Substitutions in a minibinder against UPF0235 protein A3F66_03150

The target was UPF0235 protein A3F66_03150 from candidate division TM6 bacterium RIFCSPHIGHO2_12_FULL_32_22.

Target sequence: MPIILDIKVFPNSGKQEFKIDNDQLKCYLKSSPEKGKANQELIKMLSKQLNLGQFNFSILSGMTTRLKKVRVNTDLSLDEVLKRLNGAL

Starting binder sequence: QGLSPQELRILKDFLRFLLRRPFTDFSEFFQFFVRENGLGEEFSPRELEPMRDYLEQLAQQARDFEREYRGGGSDEDFIEEFLREFFD

Predicted starting complex, target first:
């Protein structure tokens, strides 16, 4: 059953990091927000951290904003996904 | 790290298929792609459904990039530049 992640993205940050802060999942990434580059970096980071192929991710909304909804095709629960992302230090 | 060898192969095959074919309904387009490339034998329906969603967004990104592309004229040149721009 796919899950939906609400992620606030901070492009041009000079680092690649997930952080949960005030119950909000944040993603700091290096790419500029232009032409979908940040979106592709976000998917690459999620894929690596969750050990899921990139074809399991799609961005449902937020193409032009920093608050994005990402659909993840996984059998993991939302809690398990958030734990894996939060421990990615 | 990046795309697996299998994912990269499928992505390249999809881009080649995309560049040669207009479409109006992506679900039909994807079904033709799957059939022409034998992906129904390689992947289950459960695996194909998210692949369709991913490739639909990729198709939009590729069409947007094509409008700005100024490189060489071959399909292979376009595919290599697209991959370099977005998957490097």
């Amino acid at each position: 059953m796919p899950i939906i992640l609400d992620i606030k993205v901070f492009p041009n940050s000079g680092k690649q990091e997930f952080k949960i802060d005030n119950d909000q999942l944040k993603c700091y990434l290096k790419s500029s927000p232009e032409k979908g580059k940040a979106n592709q970096e976000l998917i690459k980071m999620l894929s690596k951290q969750l050990n899921l192929g990139q074809f399991n991710f799609s961005i449902l909304s937020g193409m032009t904003t920093r608050l994005k909804k990402v659909r993840v095709n996984t059998d993991l629960s939302l809690d398990e996904v958030l734990k894996r992302l939060n421990g990615a230090l | 790290q990046g795309l697996s060898p299998q994912e990269l192969r499928i992505l390249k095959d999809f881009l080649r298929f995309l560049l040669r074919r207009p479409f109006t309904d992506f679900s039909e387009f994807f079904q033709f792609f799957v059939r022409e490339n034998g992906l129904g034998e390689e992947f289950s329906p459960r695996e194909l459904e998210p692949m369709r969603d991913y490739l639909e967004q990729l198709a939009q990104q590729a069409r947007d990039f094509e409008r700005e592309y100024r490189g060489g004229g071959s399909d292979e040149d376009f595919i290599e530049e697209f991959l370099r721009e977005f998957f490097d």

Every effect below came from comparing predicted complexes, so structures and outcomes alike were computed rather than measured.

Mutant 1. Tyr54→Phe changed a residue in the binder's helix 3 that packed against target Gln54 and Phe55. For this variant, the predicted strength of binding shrank sharply, and the starting design remained the running best. No reliable pose emerged. Since only a hydroxyl was removed, that group probably mattered, although the starting contacts did not show why.

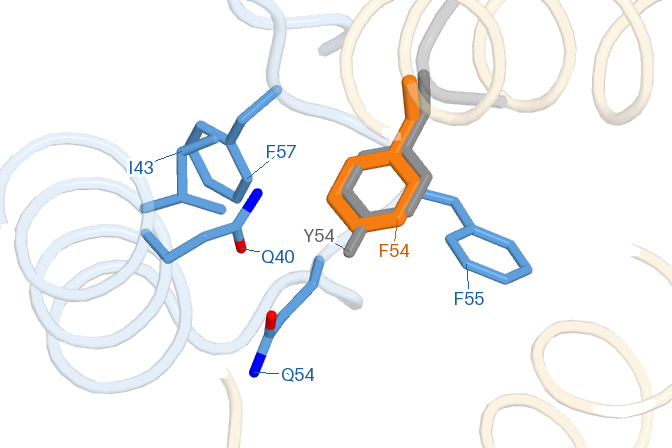
Tyr54→Phe near target Gln40, Ile43, Gln54 and Phe55, with the old side chain gray, the new one orange and target residues blue. Only one of the repeated predictions is pictured each time, with dashes for its possible hydrogen bonds; a bond that most other predictions lack is treated as absent in the text.

Mutant 2. Pro50→Phe in helix 3 came with Phe86→Tyr in helix 4. The proline had touched target Asn73, and the phenylalanine target Lys35 and Lys37. With both included, the binder was predicted to outbind the running best, and both were carried forward. Phe50 reached target Pro2, Asn56, Phe57, Ser58, Arg71, Val72 and Asn73, while Tyr86 added a hydrogen bond to the target's Lys35 backbone. The broader packing plausibly outweighed losses elsewhere, including binder Arg46's salt bridge to target Asp75, but neither substitution was tested alone.

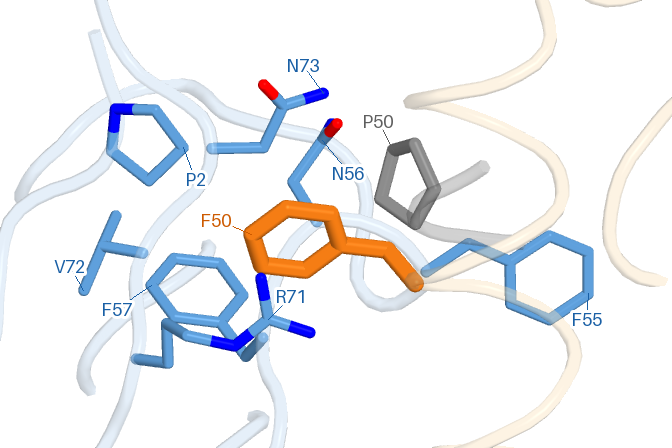
Pro50→Phe with target Pro2, Asn56, Phe57, Arg71, Val72 and Asn73.

Mutant 3. Met51→Gln replaced a helix 3 side chain that lay against target Phe55. Placed in the running best, it seemed unfavorable to modelled binding and was dropped. Glutamine still reached Phe55, but binder Tyr54 lost target Ile43, and binder Gln61 lost its hydrogen bond to target Gly36. A polar amide probably suited the aromatic surface less well than methionine's nonpolar chain.

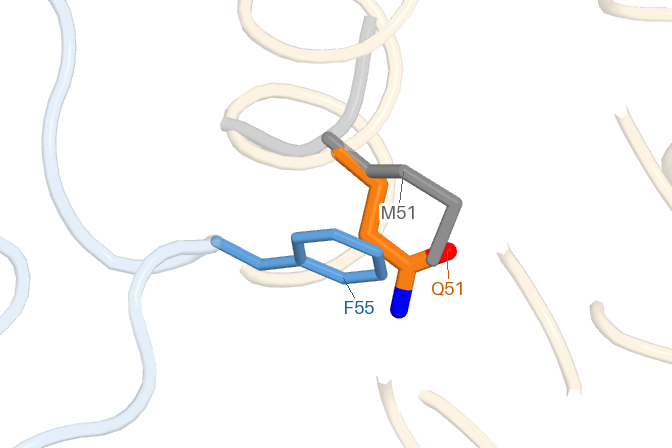
Met51→Gln beside target Phe55.

Mutant 4. Ile10→Phe enlarged a helix 1 residue that also rested on target Phe55. The computed verdict was greatly reduced binding, and the substitution was discarded. The binder found no dependable placement. Both side chains are hydrophobic, so the ring's size or shape was the likelier problem.

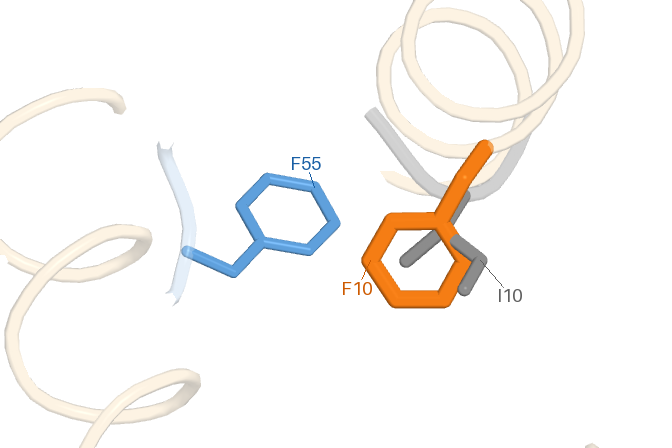
Ile10→Phe beside target Phe55.

Mutant 5. Gln61→Leu in helix 3 was paired with the reversion Tyr86→Phe. The old residues had hydrogen-bonded to the backbone of target Gly36 and Lys35, respectively. The pair was predicted to leave the binder holding the target about as tightly, and was not kept. Leu61 only grazed those residues, and Phe86 packed on target Lys37 alone. Both hydrogen bonds thus looked dispensable, hinting that Phe50 had supplied most of mutant 2's gain.

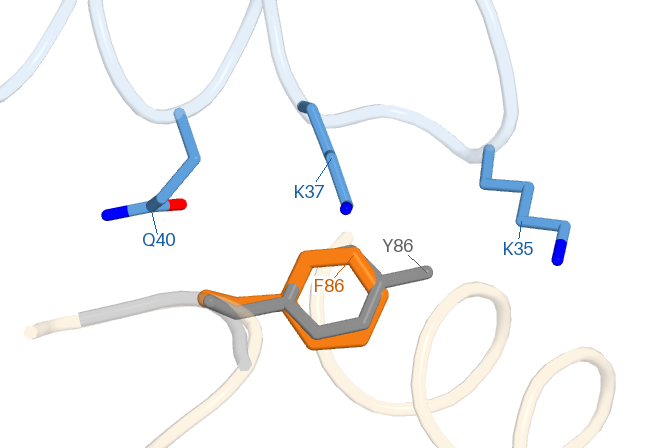
Tyr86→Phe near target Lys35, Lys37 and Gln40.

Mutant 6. Gln1→Ser shortened the binder's first residue, which had only brushed target Lys44 and Gln54. Once the binder acquired it, the modelled complex was more stable, and this became the running best. Ser1 hydrogen-bonded through its backbone to target Gln54. A smaller side chain may have let the end of the chain settle closer.

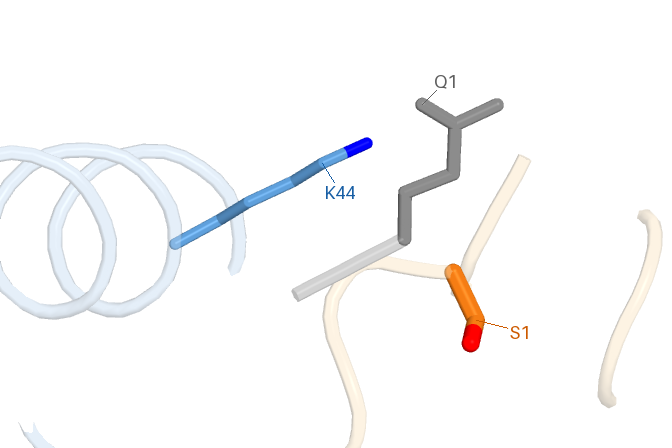
Gln1→Ser near target Lys44.

Mutant 7. Leu3→Glu in the N-terminal loop was combined with Glu49→Gln in helix 3. Leucine had packed against target Gln54, and glutamate had formed a salt bridge with target Arg71. For this variant, predicted binding strength fell steeply, and the running best stood. No trustworthy pose remained. Charging a packing residue or neutralizing the salt bridge could each have been responsible.

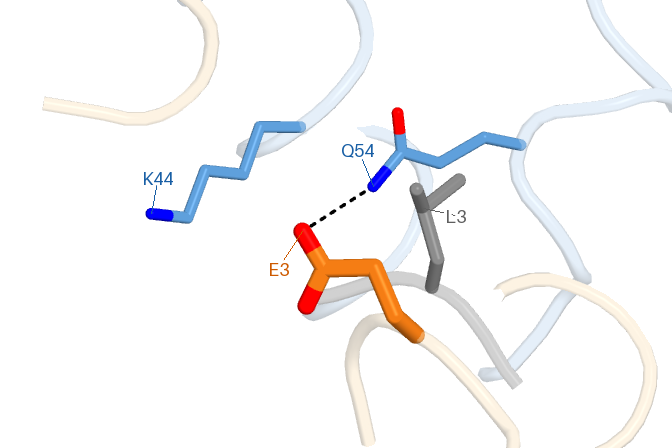
Leu3→Glu near target Lys44 and Gln54.

Mutant 8. Glu7→Val in helix 1 accompanied Glu68→Arg in helix 3. Glu7 had packed on target Gly53 and Phe55 and hydrogen-bonded to the backbone of target Gln54 and Phe55, while Glu68 had paired with target Lys35. Carrying both, the binder was expected to fall far short of the running best, so neither was kept. Its placement became uncertain. Valine's side chain cannot accept hydrogen bonds, and arginine could repel the lysine, giving two possible causes.

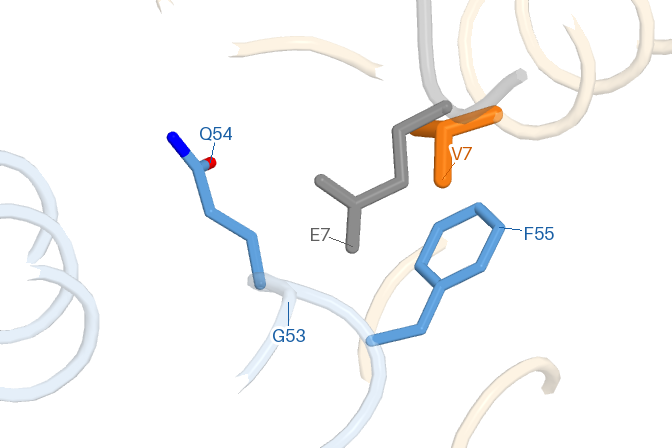
Glu7→Val beside target Gly53, Gln54 and Phe55.

Mutant 9. Phe50→Gln replaced the ring lying across the target patch around Phe57 and Val72, and Glu85→Trp replaced a helix 4 salt bridge partner of target Lys37. Together they seemed highly unfavorable to predicted binding and were rejected. The binder adopted a different pose, with Gln50 at target Thr64, Thr65 and Lys68, and Trp85 on target Phe55. Losing the ring may have released the original pose, or tryptophan may have favored another.

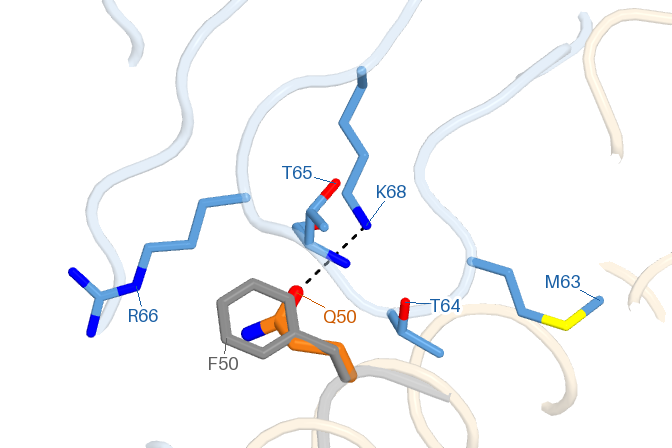
Phe50→Gln near target Thr64, Thr65 and Lys68, with the old binder laid onto the new pose.

Mutant 10. Glu7→Ser altered only the glutamate that gripped the backbone of target Gln54 and Phe55. The modelled verdict was much weaker binding, leaving the running best in place. Serine scarcely reached Phe55, and binder Ser1 and Gly2 lost their hydrogen bonds to target Gln54. New contacts from binder Leu11 and Gln61 did not compensate. Glutamate's reach and hydrogen-bond acceptors apparently anchored the whole N-terminal segment.

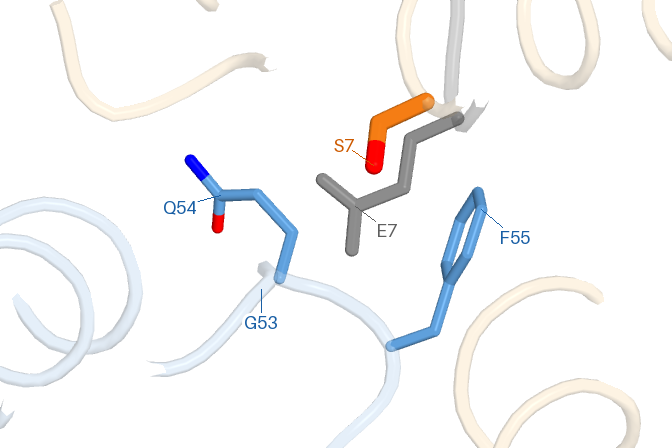
Glu7→Ser beside target Gly53, Gln54 and Phe55.

Mutant 11. Glu7→Lys changed the same residue, alongside Asp53→Asn in helix 3. The aspartate had hydrogen-bonded to target Ser58 and formed a salt bridge with target Arg71. The pair was predicted to leave the binder holding the target far less tightly, and was dropped. No credible pose was found. Lysine is long but cannot accept hydrogen bonds from backbone amides, which fitted the other results at position 7, though Asn53 may have contributed.

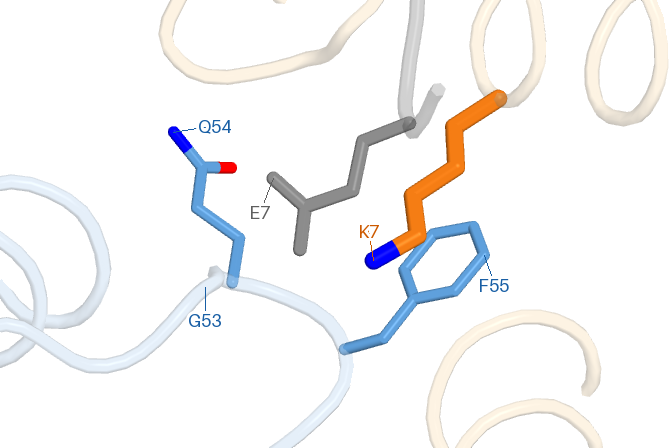
Glu7→Lys beside target Gly53, Gln54 and Phe55.

Mutant 12. Phe50→Tyr added a hydroxyl to the ring packed among target Pro2, Phe57 and Val72, while Tyr86→Asp removed the ring lying on target Lys35 and Lys37. With both acquired, the complex was predicted to be much less stable, and neither was retained. The binder had no convincing placement. The hydroxyl may have fitted poorly, or aspartate's charge may not have made up for lost packing on the lysines.

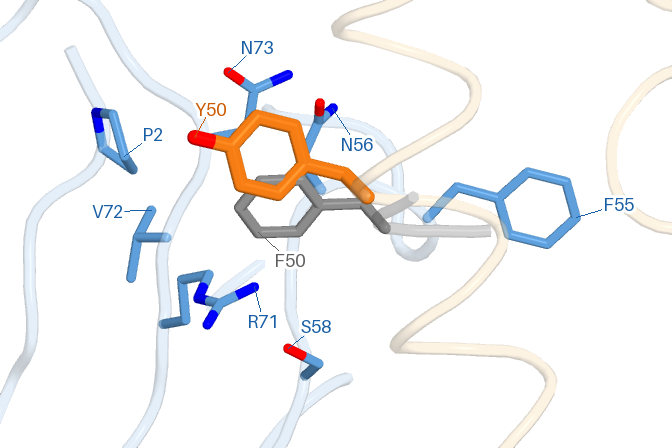
Phe50→Tyr with target Pro2, Asn56, Ser58, Arg71, Val72 and Asn73.

Mutant 13. Glu49→Asp and Glu85→Asn changed the salt bridge partners of target Arg71 and Lys37, respectively. For this variant, the computed strength of binding persisted, and the running best was unchanged. Asp49 kept its bridge, whereas Asn85 reached Lys37 through a backbone hydrogen bond instead. A shorter acid evidently served at position 49, and charge appeared optional at position 85.

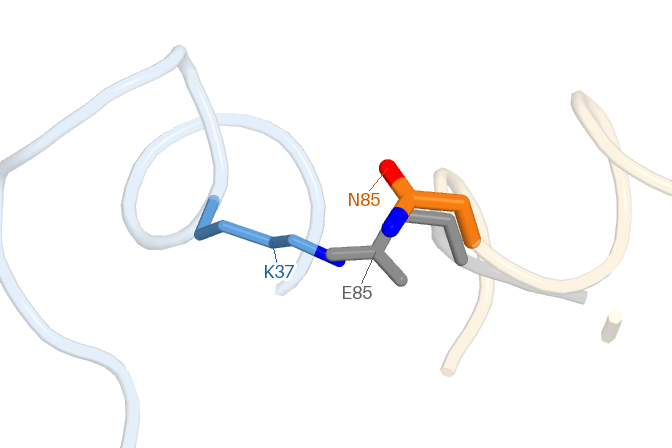
Glu85→Asn beside target Lys37.

Mutant 14. Leu3→Val shortened the loop residue resting against target Gln54. With it included, the binder was predicted to trail the running best by a wide margin, and it was set aside. Valine still touched Gln54, but binder Gly2 lost its hydrogen bond there, and the binder's Gln57 and Tyr86 lost packing on target Met63 and Lys37. Leucine's shape may have positioned the loop, although these small shifts did not fully explain so large a drop.

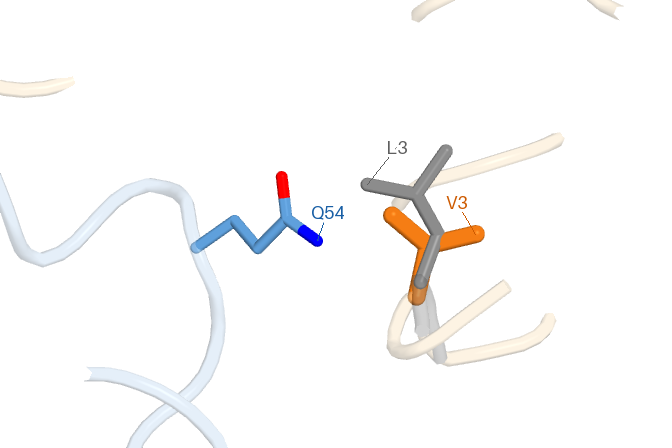
Leu3→Val beside target Gln54.

Mutant 15. Arg46→Leu and Tyr54→His both fell in helix 3. Arginine had touched target Pro2, while tyrosine had packed on target Ile43, Gln54 and Phe55 and hydrogen-bonded to target Gln40 and Gln54. The combination seemed very unfavorable to computed binding and was not adopted. No pose could be assigned with confidence. Histidine, like phenylalanine earlier, lacks tyrosine's far-reaching hydroxyl, making it the likelier cause.

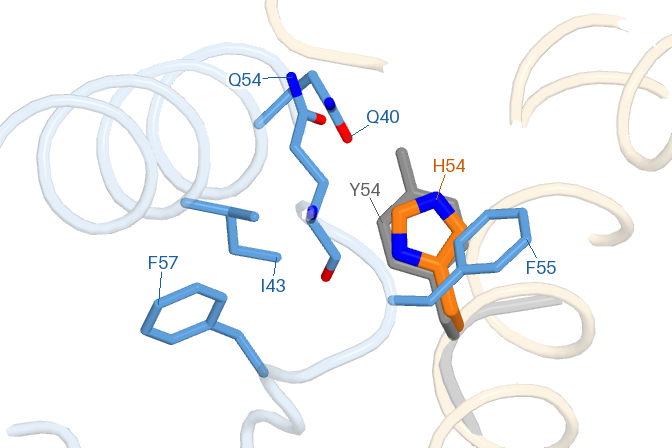
Tyr54→His near target Gln40, Ile43, Gln54 and Phe55, with the variant laid onto the earlier design's pose.

Mutant 16. Gln61→Asn and Asp64→Asn lay further along helix 3. Gln61 had hydrogen-bonded to the backbone of target Gly36, and Asp64 had made no lasting contact. The predicted verdict was improved binding, and both entered the running best. Asn61 only skimmed target Lys35 and Gly36, and Asn64 only skimmed Lys35. These contacts did not explain the gain, and neither substitution could be credited alone.

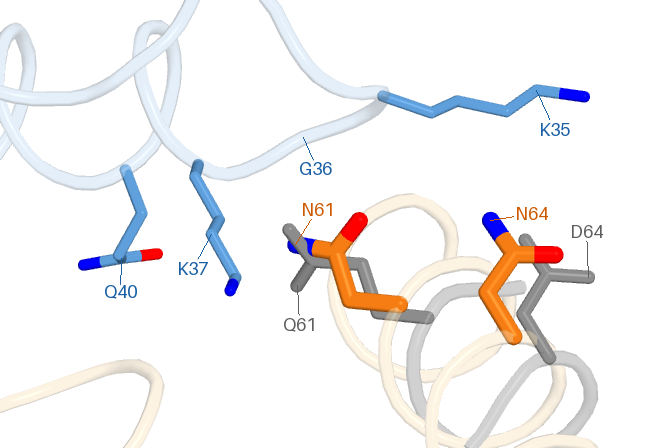
Gln61→Asn and Asp64→Asn near target Lys35, Gly36, Lys37 and Gln40.

Mutant 17. Glu85→Pro replaced the helix 4 residue that packed and paired with target Lys37. It was predicted to leave the binder attached far less tightly, and was discarded. The pose shifted, bringing the Pro85 backbone into a hydrogen bond with target Lys44. Binder Tyr86 lost target Lys37, and the N-terminal hydrogen bonds to target Gln54 disappeared. Because asparagine had been tolerated here, proline's disruption of the helix was a likelier cause than lost charge.

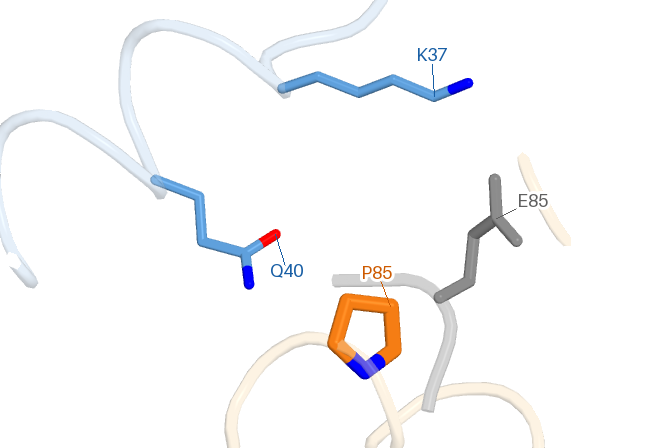
Glu85→Pro near target Lys37 and Gln40.

Mutant 18. Ser27→Asp changed a helix 2 residue with no persistent target contact, and Arg46→Leu changed one that packed on target Pro2 and Asn73. With both acquired, the modelled complex was about as stable as before, so the running best stood. Asp27 made no regular contact either, and Leu46 kept both of arginine's partners. Position 46 apparently needed packing more than charge, which pointed further toward His54 as the trouble in mutant 15.

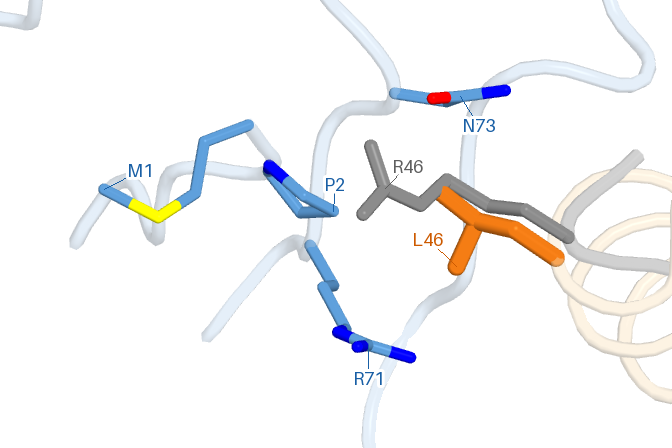
Arg46→Leu near target Met1, Pro2, Arg71 and Asn73.

The best design overall was mutant 16, which carried Gln1→Ser, Pro50→Phe, Gln61→Asn, Asp64→Asn and Phe86→Tyr. It was predicted to bind far better than the starting design, with a confidently modelled interface.

Final binder sequence: SGLSPQELRILKDFLRFLLRRPFTDFSEFFQFFVRENGLGEEFSPRELEFMRDYLEQLAQNARNFEREYRGGGSDEDFIEEFLREYFD

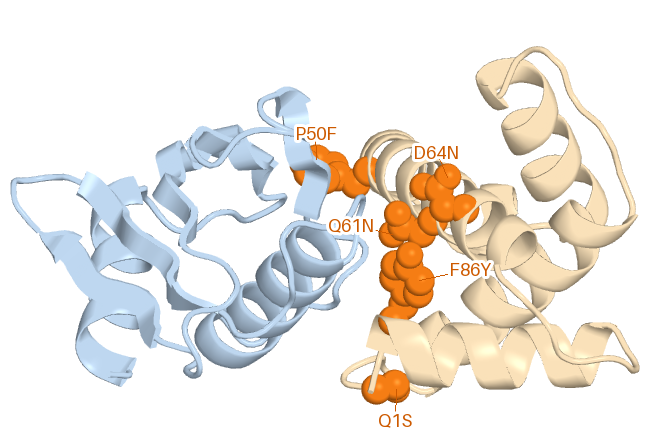
The final complex, with the target pale blue, the binder pale orange and side chains that differ from the start as orange spheres.

The predictions favored a closely fitted grip on the target's Gly53–Phe55 loop. On the binder, this meant a small residue at position 1, leucine at 3, glutamate at 7 to bond with the target backbone, nonpolar Ile10 and Met51 against target Phe55, and tyrosine with its hydroxyl at 54. They also favored Phe50 spread over the target patch around Pro2, Phe57 and Val72, with acidic binder residues 49 and 53 near target Arg71 and Ser58, and an aromatic residue at 86 against target Lys37, though these were only varied in pairs. Asparagines at binder positions 61 and 64 were favored together for unclear reasons, while positions 27, 46 and 85 allowed some latitude. The changes to avoid, by these predictions, were a shorter residue at 3, any tested replacement at 7 or 54, a bulky ring at 10, a polar amide at 51 and proline at 85.